# Shaping a minibinder against RimP

How do you grip an exposed strand edge whose backbone needs hydrogen bonds, while greasy and acidic side chains crowd around it? That is the problem posed by this site on ribosome maturation factor RimP from Entomoplasmataceae.

Target sequence: MRNFTTVKDQIIKIVEPILKESGLKIYEINNYFDFDSDILQILVEDLAKPNKPLDFDDITKSNELISQALDQLEELSDAYMLEIASAGAEKPIKDKDQLIKAIGDYIHLELNKSVNNQNTIEGTLLSYDEVNDSFILGYFLKGQKKKHNFTFNEVKSIRYAVKF

Starting 92-residue binder: SALEKLLKLLKKLKDALKKLSVKYIVIIIFKNGKKKLKKKDYEKLIKFIEKRYENVENPEIKENVDEILKVLDEMKKEEGFEDFPVILFPEV

Predicted complex (target, then binder):
């Protein structure tokens, strides 16, 4: 998308008030190329609380209004894909306090040391034990429920993930 | 019409996804700026949907997505639809 830096401020002016009416705000705006298409990505989050689950109807309505409003920008006359997405979709979890706040969420762990011949696991973060300073991840391996006990320092990286 | 069928299938997919407990939502609209979609535009949409849903396990979502892909393949043959939004929801 040519002139993205110049158009970005115009996009914010259009999009921000529409999101505010639904209790949302812009987290980040990006432009990238994938699937042979220019993609304008608008990452959104709850106006008051990061990582709060977004209401399907609120984001769907906002998306329709944003799409219509962006049609008035002549700088966006070429074909593109408009992506409006939750900011927390695959957001990195950078410290222990953030990980504690992610209890109940679906996450992806990259392990320093393999467990059951797995370097990575995805699952629901079930609990935090303050006494042992450890977490429990619930996941499935070949259809069987498993639990993984770990400390923050045992993990190479952590991020939110999408459960199917 | 094929467009009406597509819009009904997209609404059905939205309703199926809404039943699931999701932490995030992704909505994508194809904006072509043109009055007519071309064969290559439909090919891009089909590829995007195939990649986005390639690992879906939920049977209801898988069935809905397969039906949407089938209708898009039929629409690809006609050319001449005006600019329309394609709303795609996240994997759950």
């Amino acid at each position: 998308m040519r002139n993205f830096t110049t158009v970005k401020d115009q996009i914010i002016k259009i999009v921000e008030p529409i999101l505010k009416e639904s209790g949302l705000k812009i987290y980040e705006i990006n432009n990238y190329f994938d699937f042979d298409s220019d993609i304008l990505q608008i990452l959104v989050e709850d106006l008051a609380k990061p990582n709060k689950p977004l209401d399907f109807d609120d984001i769907t309505k906002s998306n329709e209004l944003i799409s219509q409003a962006l049609d008035q920008l002549e700088e966006l006359s070429d074909a593109y894909m408009l992506e409006i997405a939750s900011a927390g979709a695959e957001k990195p979890i950078k410290d222990k306090d953030q990980l504690i706040k992610a209890i109940g969420d679906y996450i992806h762990l990259e392990l320093n040391k393999s467990v059951n011949n797995q370097n990575t696991i995805e699952g629901t973060l079930l609990s935090y034990d303050e006494v042992n300073d450890s977490f429990i991840l619930g996941y499935f391996l070949k259809g069987q429920k498993k639990k993984h006990n770990f400390t923050f320092n045992e993990v190479k990286s952590i991020r939110y993930a999408v459960k199917f | 019409s094929a467009l009406e069928k597509l819009l009904k299938l997209l609404k059905k997919l939205k309703d199926a996804l809404k039943k699931l407990s999701v932490k995030y939502i992704v909505i994508i609209i194809f904006k072509n700026g043109k009055k007519k979609l071309k064969k290559k535009d439909y090919e891009k949409l089909i590829k995007f949907i195939e990649k986005r849903y390639e690992n879906v396990e939920n049977p209801e979502i898988k069935e809905n997505v397969d039906e949407i892909l089938k209708v898009l393949d039929e629409m690809k043959k006609e050319e001449g639809f005006e600019d329309f939004p394609v709303i795609l929801f996240p994997e759950v």

All structures and binding effects here are computational predictions, with no experimental measurements behind them.

The binder's first strand pairs with the target's backbone from Tyr80 to Ser86. Its first helix rests against target Phe56, and its second against target Phe35. Each trial changes the parent sequence, meaning the best binder so far.

## Trial 1: Phe48Leu and Val92Glu

Q: Binder Phe48, in the second helix, lies against target Phe35 and Met81, while terminal Val92 grazes target Lys163. What do Phe48Leu and Val92Glu do to binding?

A: Predicted binding is reduced, with no reliable docking arrangement. Losing the aromatic ring may be responsible, but the two changes are not separated.

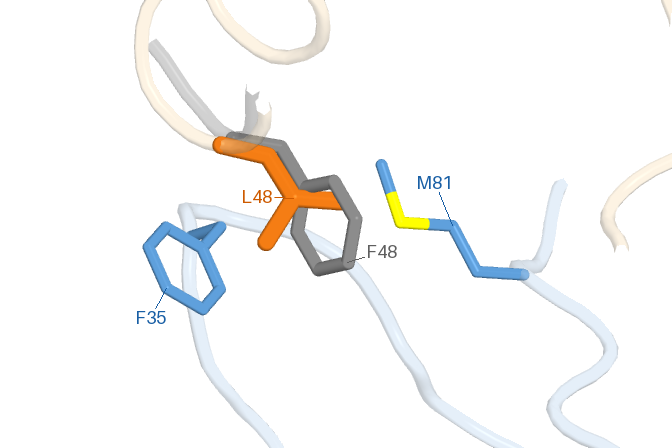
Phe48Leu overlaid on the parent's pose, with the old side chain gray, the new one orange, and target Phe35 and Met81 blue. The close-ups each come from a single predicted structure, whose polar contacts are dashed; a bond that most other predictions lack is treated as absent in the text.

## Trial 2: Tyr24Asn and Phe30Pro

Q: Binder loop residue Tyr24 touches target Ser86 and Ala89, and first-strand Phe30 touches target Met81. With Tyr24Asn and Phe30Pro, is affinity lost or gained?

A: The variant gains predicted affinity, and both changes enter the parent sequence. Asn24 hydrogen-bonds to target Ser86 and still meets Ala89, while Pro30 only brushes target Tyr80 and Met81. The new bond may help, though neither change can be credited alone.

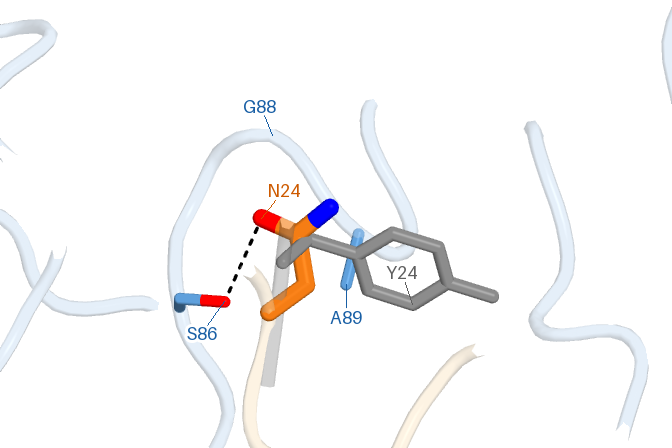
Tyr24Asn near target Ser86, Gly88 and Ala89, with the old binder overlaid on the new pose.

## Trial 3: Asp41Ala

Q: Binder Asp41, in the second helix, scarcely reaches target Ala79. Is Asp41Ala a gain, a loss or a wash?

A: A large predicted loss, leaving the binder's placement uncertain. So faint a contact does not explain it.

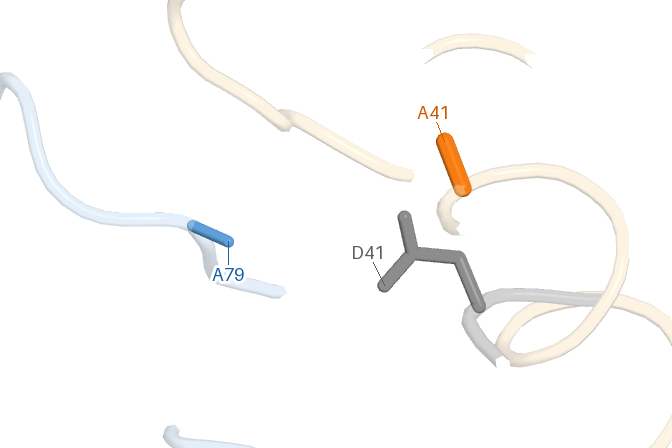
Asp41Ala beside target Ala79.

## Trial 4: Pro30Asp

Q: Binder Pro30 sits in the pairing strand, lightly touching target Tyr80 and Met81. Does Pro30Asp damage binding?

A: It does; modelled binding suffers badly, and no convincing complex emerges. A carboxylate may be costly to shield from water beside these largely nonpolar neighbours.

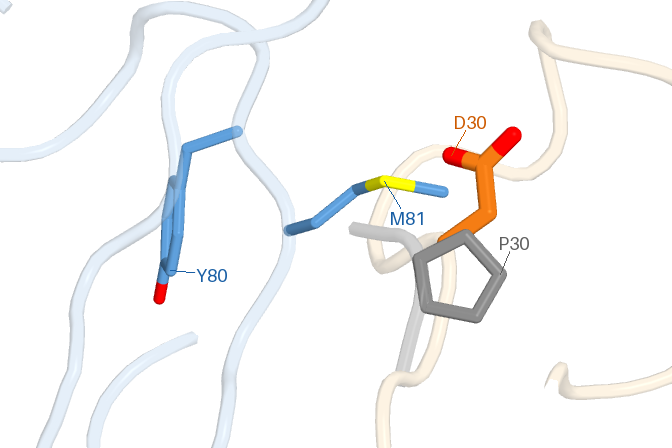
Pro30Asp beside target Tyr80 and Met81.

## Trial 5: Arg52Gln

Q: Binder Arg52, in the second helix, forms a salt bridge with target Glu90 and leans on Phe164. Does binding drop with Arg52Gln?

A: Yes, it is predicted to drop steeply, without a dependable pose. Neutral glutamine cannot form a salt bridge, which suggests the charge matters.

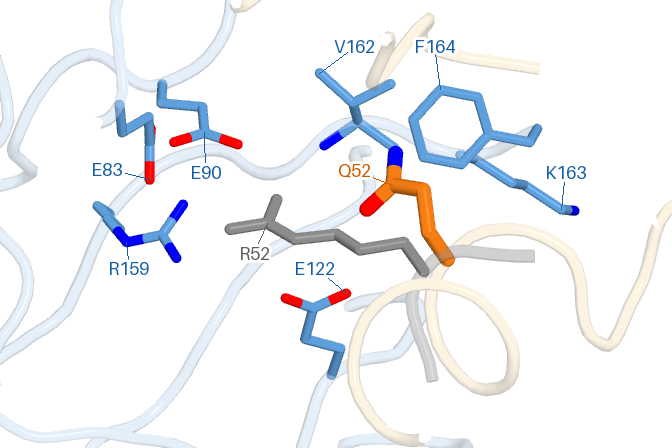
Arg52Gln overlaid on the parent's pose, near target Glu83, Glu90 and Phe164.

## Trial 6: Arg52Glu and Glu91Asp

Q: Binder Arg52 pairs with target Glu90, and binder loop residue Glu91 shares a backbone hydrogen bond with target Lys163. Do Arg52Glu and Glu91Asp help or hurt?

A: They hurt predicted binding greatly, and docking becomes uncertain. Repulsion between Glu52 and the target's acids is plausible, although Glu91Asp may contribute.

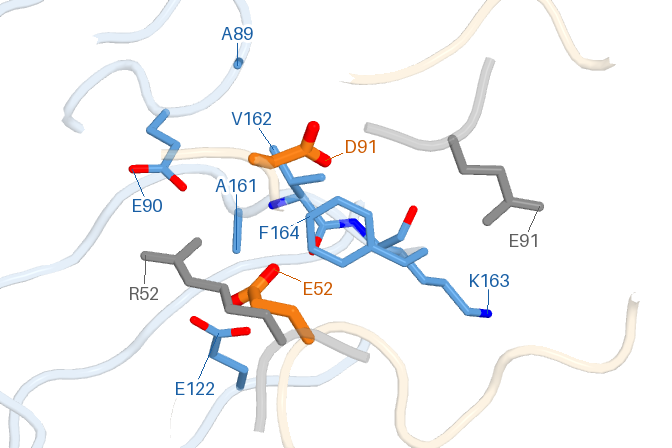
Arg52Glu and Glu91Asp overlaid on the parent's pose, near target Glu90, Lys163 and Phe164.

## Trial 7: Lys31Arg

Q: Binder Lys31, in the first strand, hydrogen-bonds to target Ser67, forms a salt bridge with Asp71, and meets Tyr80 through packing and backbone pairing. What is the consequence of Lys31Arg?

A: Reduced binding is predicted. Arginine keeps the links to target Asp71 and Tyr80, but touches Ser67 without hydrogen bonding. Its broader tip probably fits this spot less well.

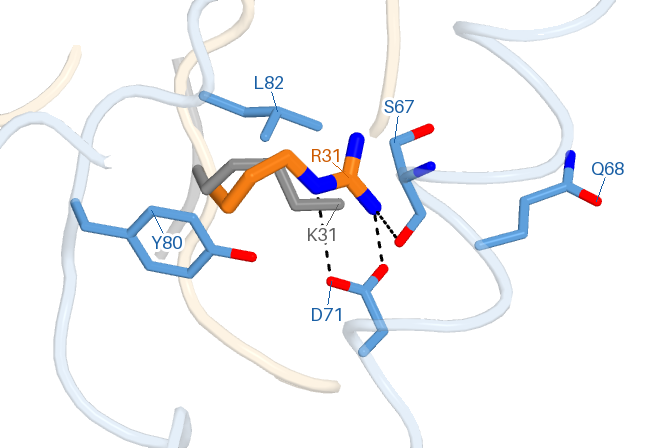
Lys31Arg among target Ser67, Asp71 and Tyr80.

## Trial 8: Lys31Gln

Q: The parent sequence keeps Lys31, engaging target Ser67, Asp71 and Tyr80. Does Lys31Gln lose or gain affinity?

A: It loses a great deal of computed affinity and has no trustworthy pose. Glutamine is polar but shorter and uncharged, so the missing salt bridge is a likely cause.

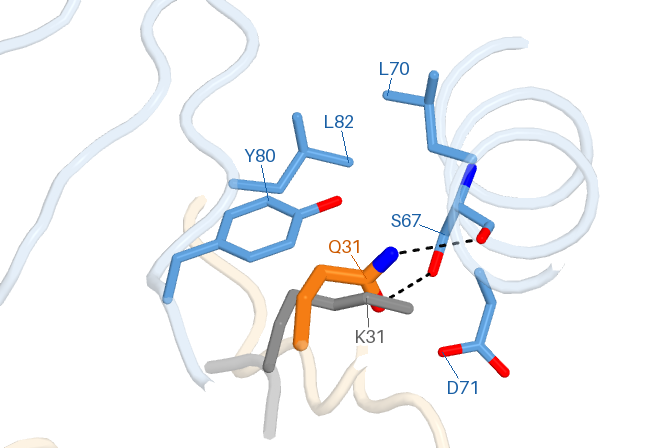
Lys31Gln among target Ser67, Leu70, Asp71 and Tyr80.

## Trial 9: Arg52Asn

Q: Arg52Asn puts a small amide where the binder meets target Glu90 and Phe164. Gain, loss or wash?

A: A heavy predicted loss, with the binding arrangement unresolved. Asparagine, like glutamine, lacks the charge and reach that this acidic patch seems to favor.

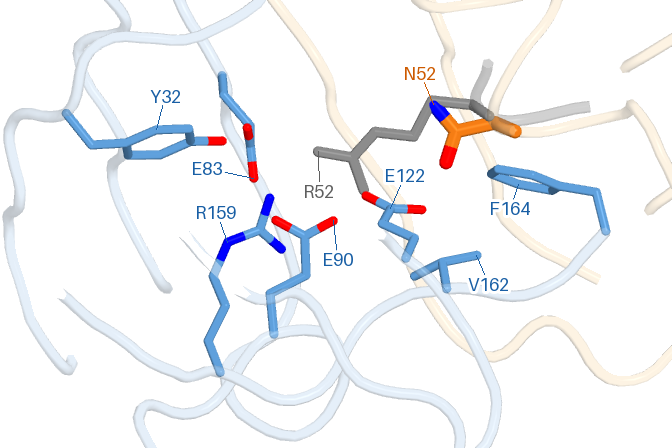
Arg52Asn overlaid on the parent's pose, near target Glu83, Glu90 and Phe164.

## Trial 10: Phe48Trp

Q: Binder Phe48 nestles against target Phe35 and Met81. Does enlarging it through Phe48Trp damage binding?

A: It doesn't; predicted binding improves, and Trp48 joins the parent sequence. It touches the same partners, perhaps covering them more fully. Elsewhere, binder Asn24 loses its contacts with target Ser86 and Ala89, and binder Arg52 leaves target Phe164.

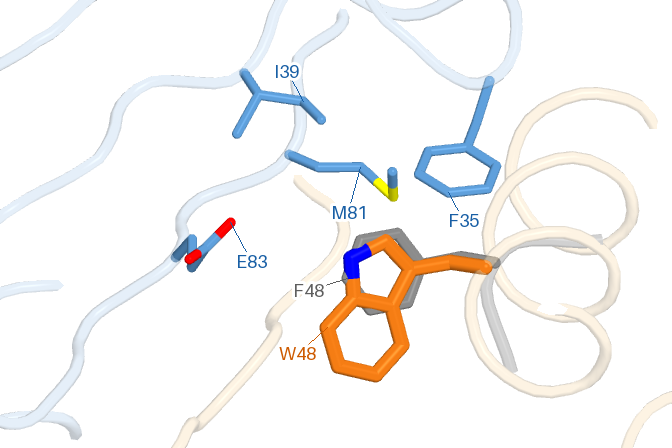
Phe48Trp beside target Phe35, Ile39, Met81 and Glu83.

## Trial 11: Ile25Val

Q: Binder Ile25, in the first strand, contacts target Leu54 and Phe56 while its backbone bonds to Ser86. Does binding drop with Ile25Val?

A: No, modelled binding holds about steady, and the parent sequence stands. Val25 meets target Phe56 and Ile59 and preserves the backbone bonds, so a smaller branched side chain seems sufficient. Binder Asn24 regains its bond to target Ser86.

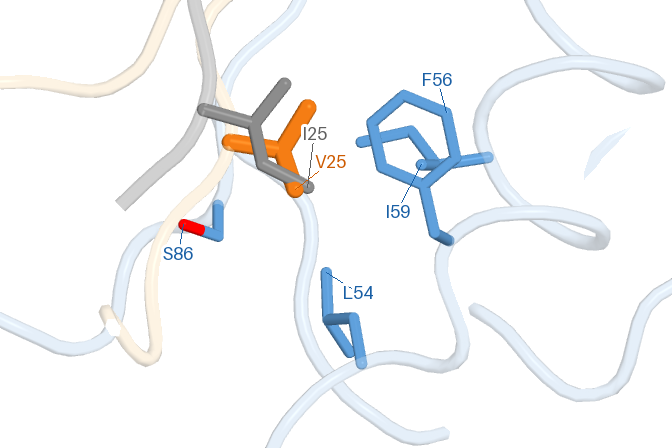
Ile25Val near target Leu54, Phe56, Ile59 and Ser86.

## Trial 12: Leu88Phe

Q: Binder Leu88, in the second strand, just skims target Thr60. Does Leu88Phe help or hurt?

A: Neither, by prediction, so leucine stays. Phenylalanine finds no lasting target contact, probably because this position is peripheral. The bond from binder Asn24 to target Ser86 reappears here too.

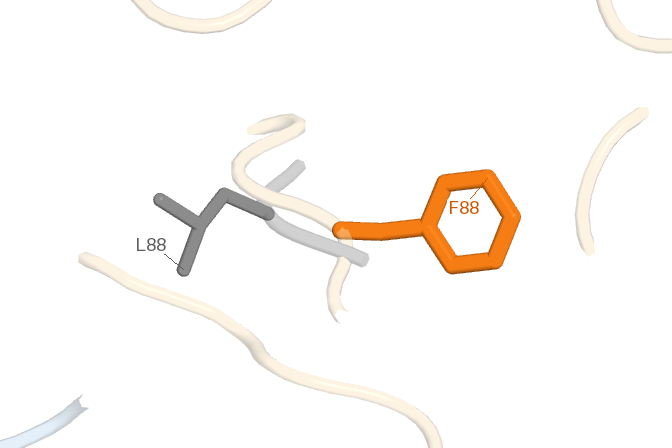
Leu88Phe with the old binder overlaid on the new pose and no target residue close enough to draw.

## Trial 13: Lys18Tyr and Arg52Glu

Q: Binder Lys18, in the first helix, touches target Phe56 and forms a salt bridge with Asp57. Binder Arg52 now only grazes target Tyr32 and Glu83. What follows from Lys18Tyr with Arg52Glu?

A: Sharply reduced predicted binding, with no settled pose. Both changes remove positive charge near target acids, and either could be responsible.

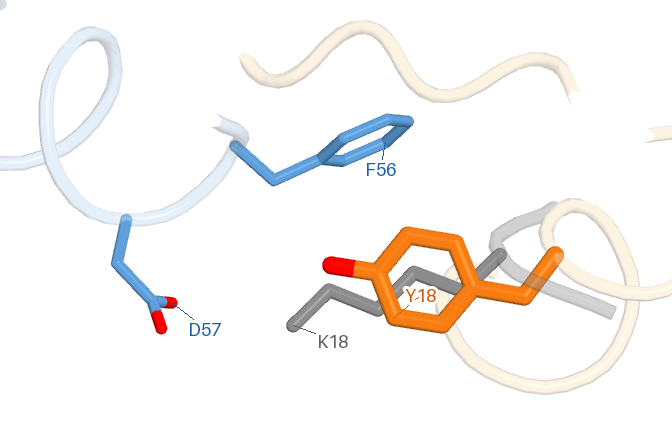
Lys18Tyr overlaid on the parent's pose, beside target Phe56 and Asp57.

## Trial 14: Val26Phe and Ile28Val

Q: On the binder's first strand, Val26 meets target Glu83 and Ala85, and Ile28 meets target Met81 and Glu83. Do Val26Phe and Ile28Val lose or gain affinity?

A: Neither is predicted, and the pair is not kept. Phe26 retains both partners, while Val28 retains only Met81; added and subtracted bulk may offset each other. Binder Asn24 regains its bond to target Ser86, and binder Lys14 loses a salt bridge to target Asp57.

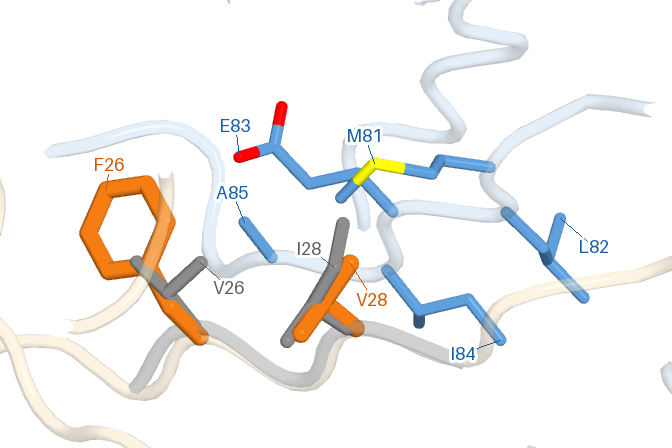
Val26Phe and Ile28Val opposite target Met81, Glu83 and Ala85.

## Trial 15: Lys31Leu

Q: Lys31Leu makes the binder hydrophobic where it engages target Ser67, Asp71 and Tyr80. Gain, loss or wash?

A: A large computed loss, without a credible docked structure. Leucine's side chain offers neither hydrogen bonds nor charge, probably leaving the polar partners unsatisfied.

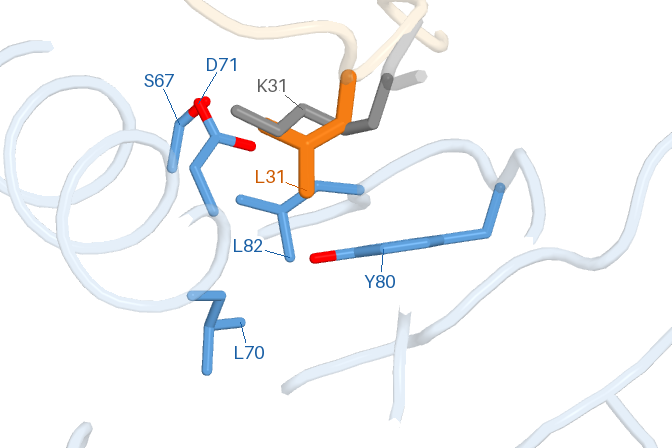
Lys31Leu among target Ser67, Asp71 and Tyr80.

## Trial 16: Trp48Tyr

Q: Binder Trp48 covers target Phe35 and Met81. Does Trp48Tyr damage binding?

A: It doesn't; predicted binding improves, and the change is kept. Tyr48 holds both partners, adds target Ile39 and Glu83, and hydrogen-bonds to the latter. A ring tipped with a hydroxyl appears to suit a greasy patch with an acidic rim.

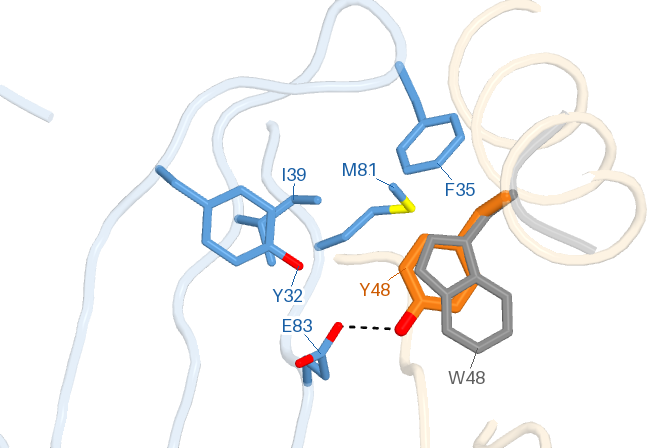
Trp48Tyr beside target Phe35, Ile39, Met81 and Glu83.

## What this target wants

The best design carries Tyr24Asn, Phe30Pro and Phe48Tyr, and is predicted to bind far better than the start.

Final sequence: SALEKLLKLLKKLKDALKKLSVKNIVIIIPKNGKKKLKKKDYEKLIKYIEKRYENVENPEIKENVDEILKVLDEMKKEEGFEDFPVILFPEV

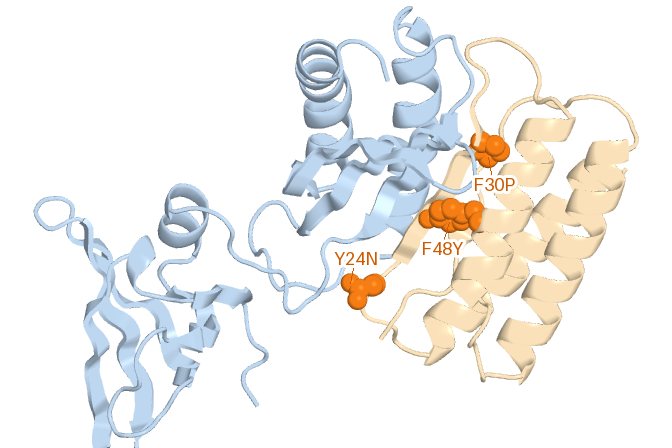
The final complex, with the target pale blue, the binder pale orange, and side chains that differ from the start as orange spheres.

The predictions favor a binder strand that pairs with the target's backbone through positions 25, 27, 29 and 31. Branched hydrophobic side chains at the first three cover target Phe56, Ile59, Thr60, Asn63 and Leu82. At binder position 31, lysine does best among those tried, serving both target Ser67 and Asp71.

On the binder's second helix, they favor an aromatic ring at 48, with tyrosine ahead of tryptophan and then phenylalanine. They also favor arginine at 52, which pairs with target Glu83 in the final model.

The binder tolerates Ile25Val, Leu88Phe and the Val26Phe/Ile28Val pair without predicted benefit. The predictions argue against removing positive charge at 31 or 52, placing aspartate at 30, or trimming Asp41 to alanine, even though that residue scarcely meets the target.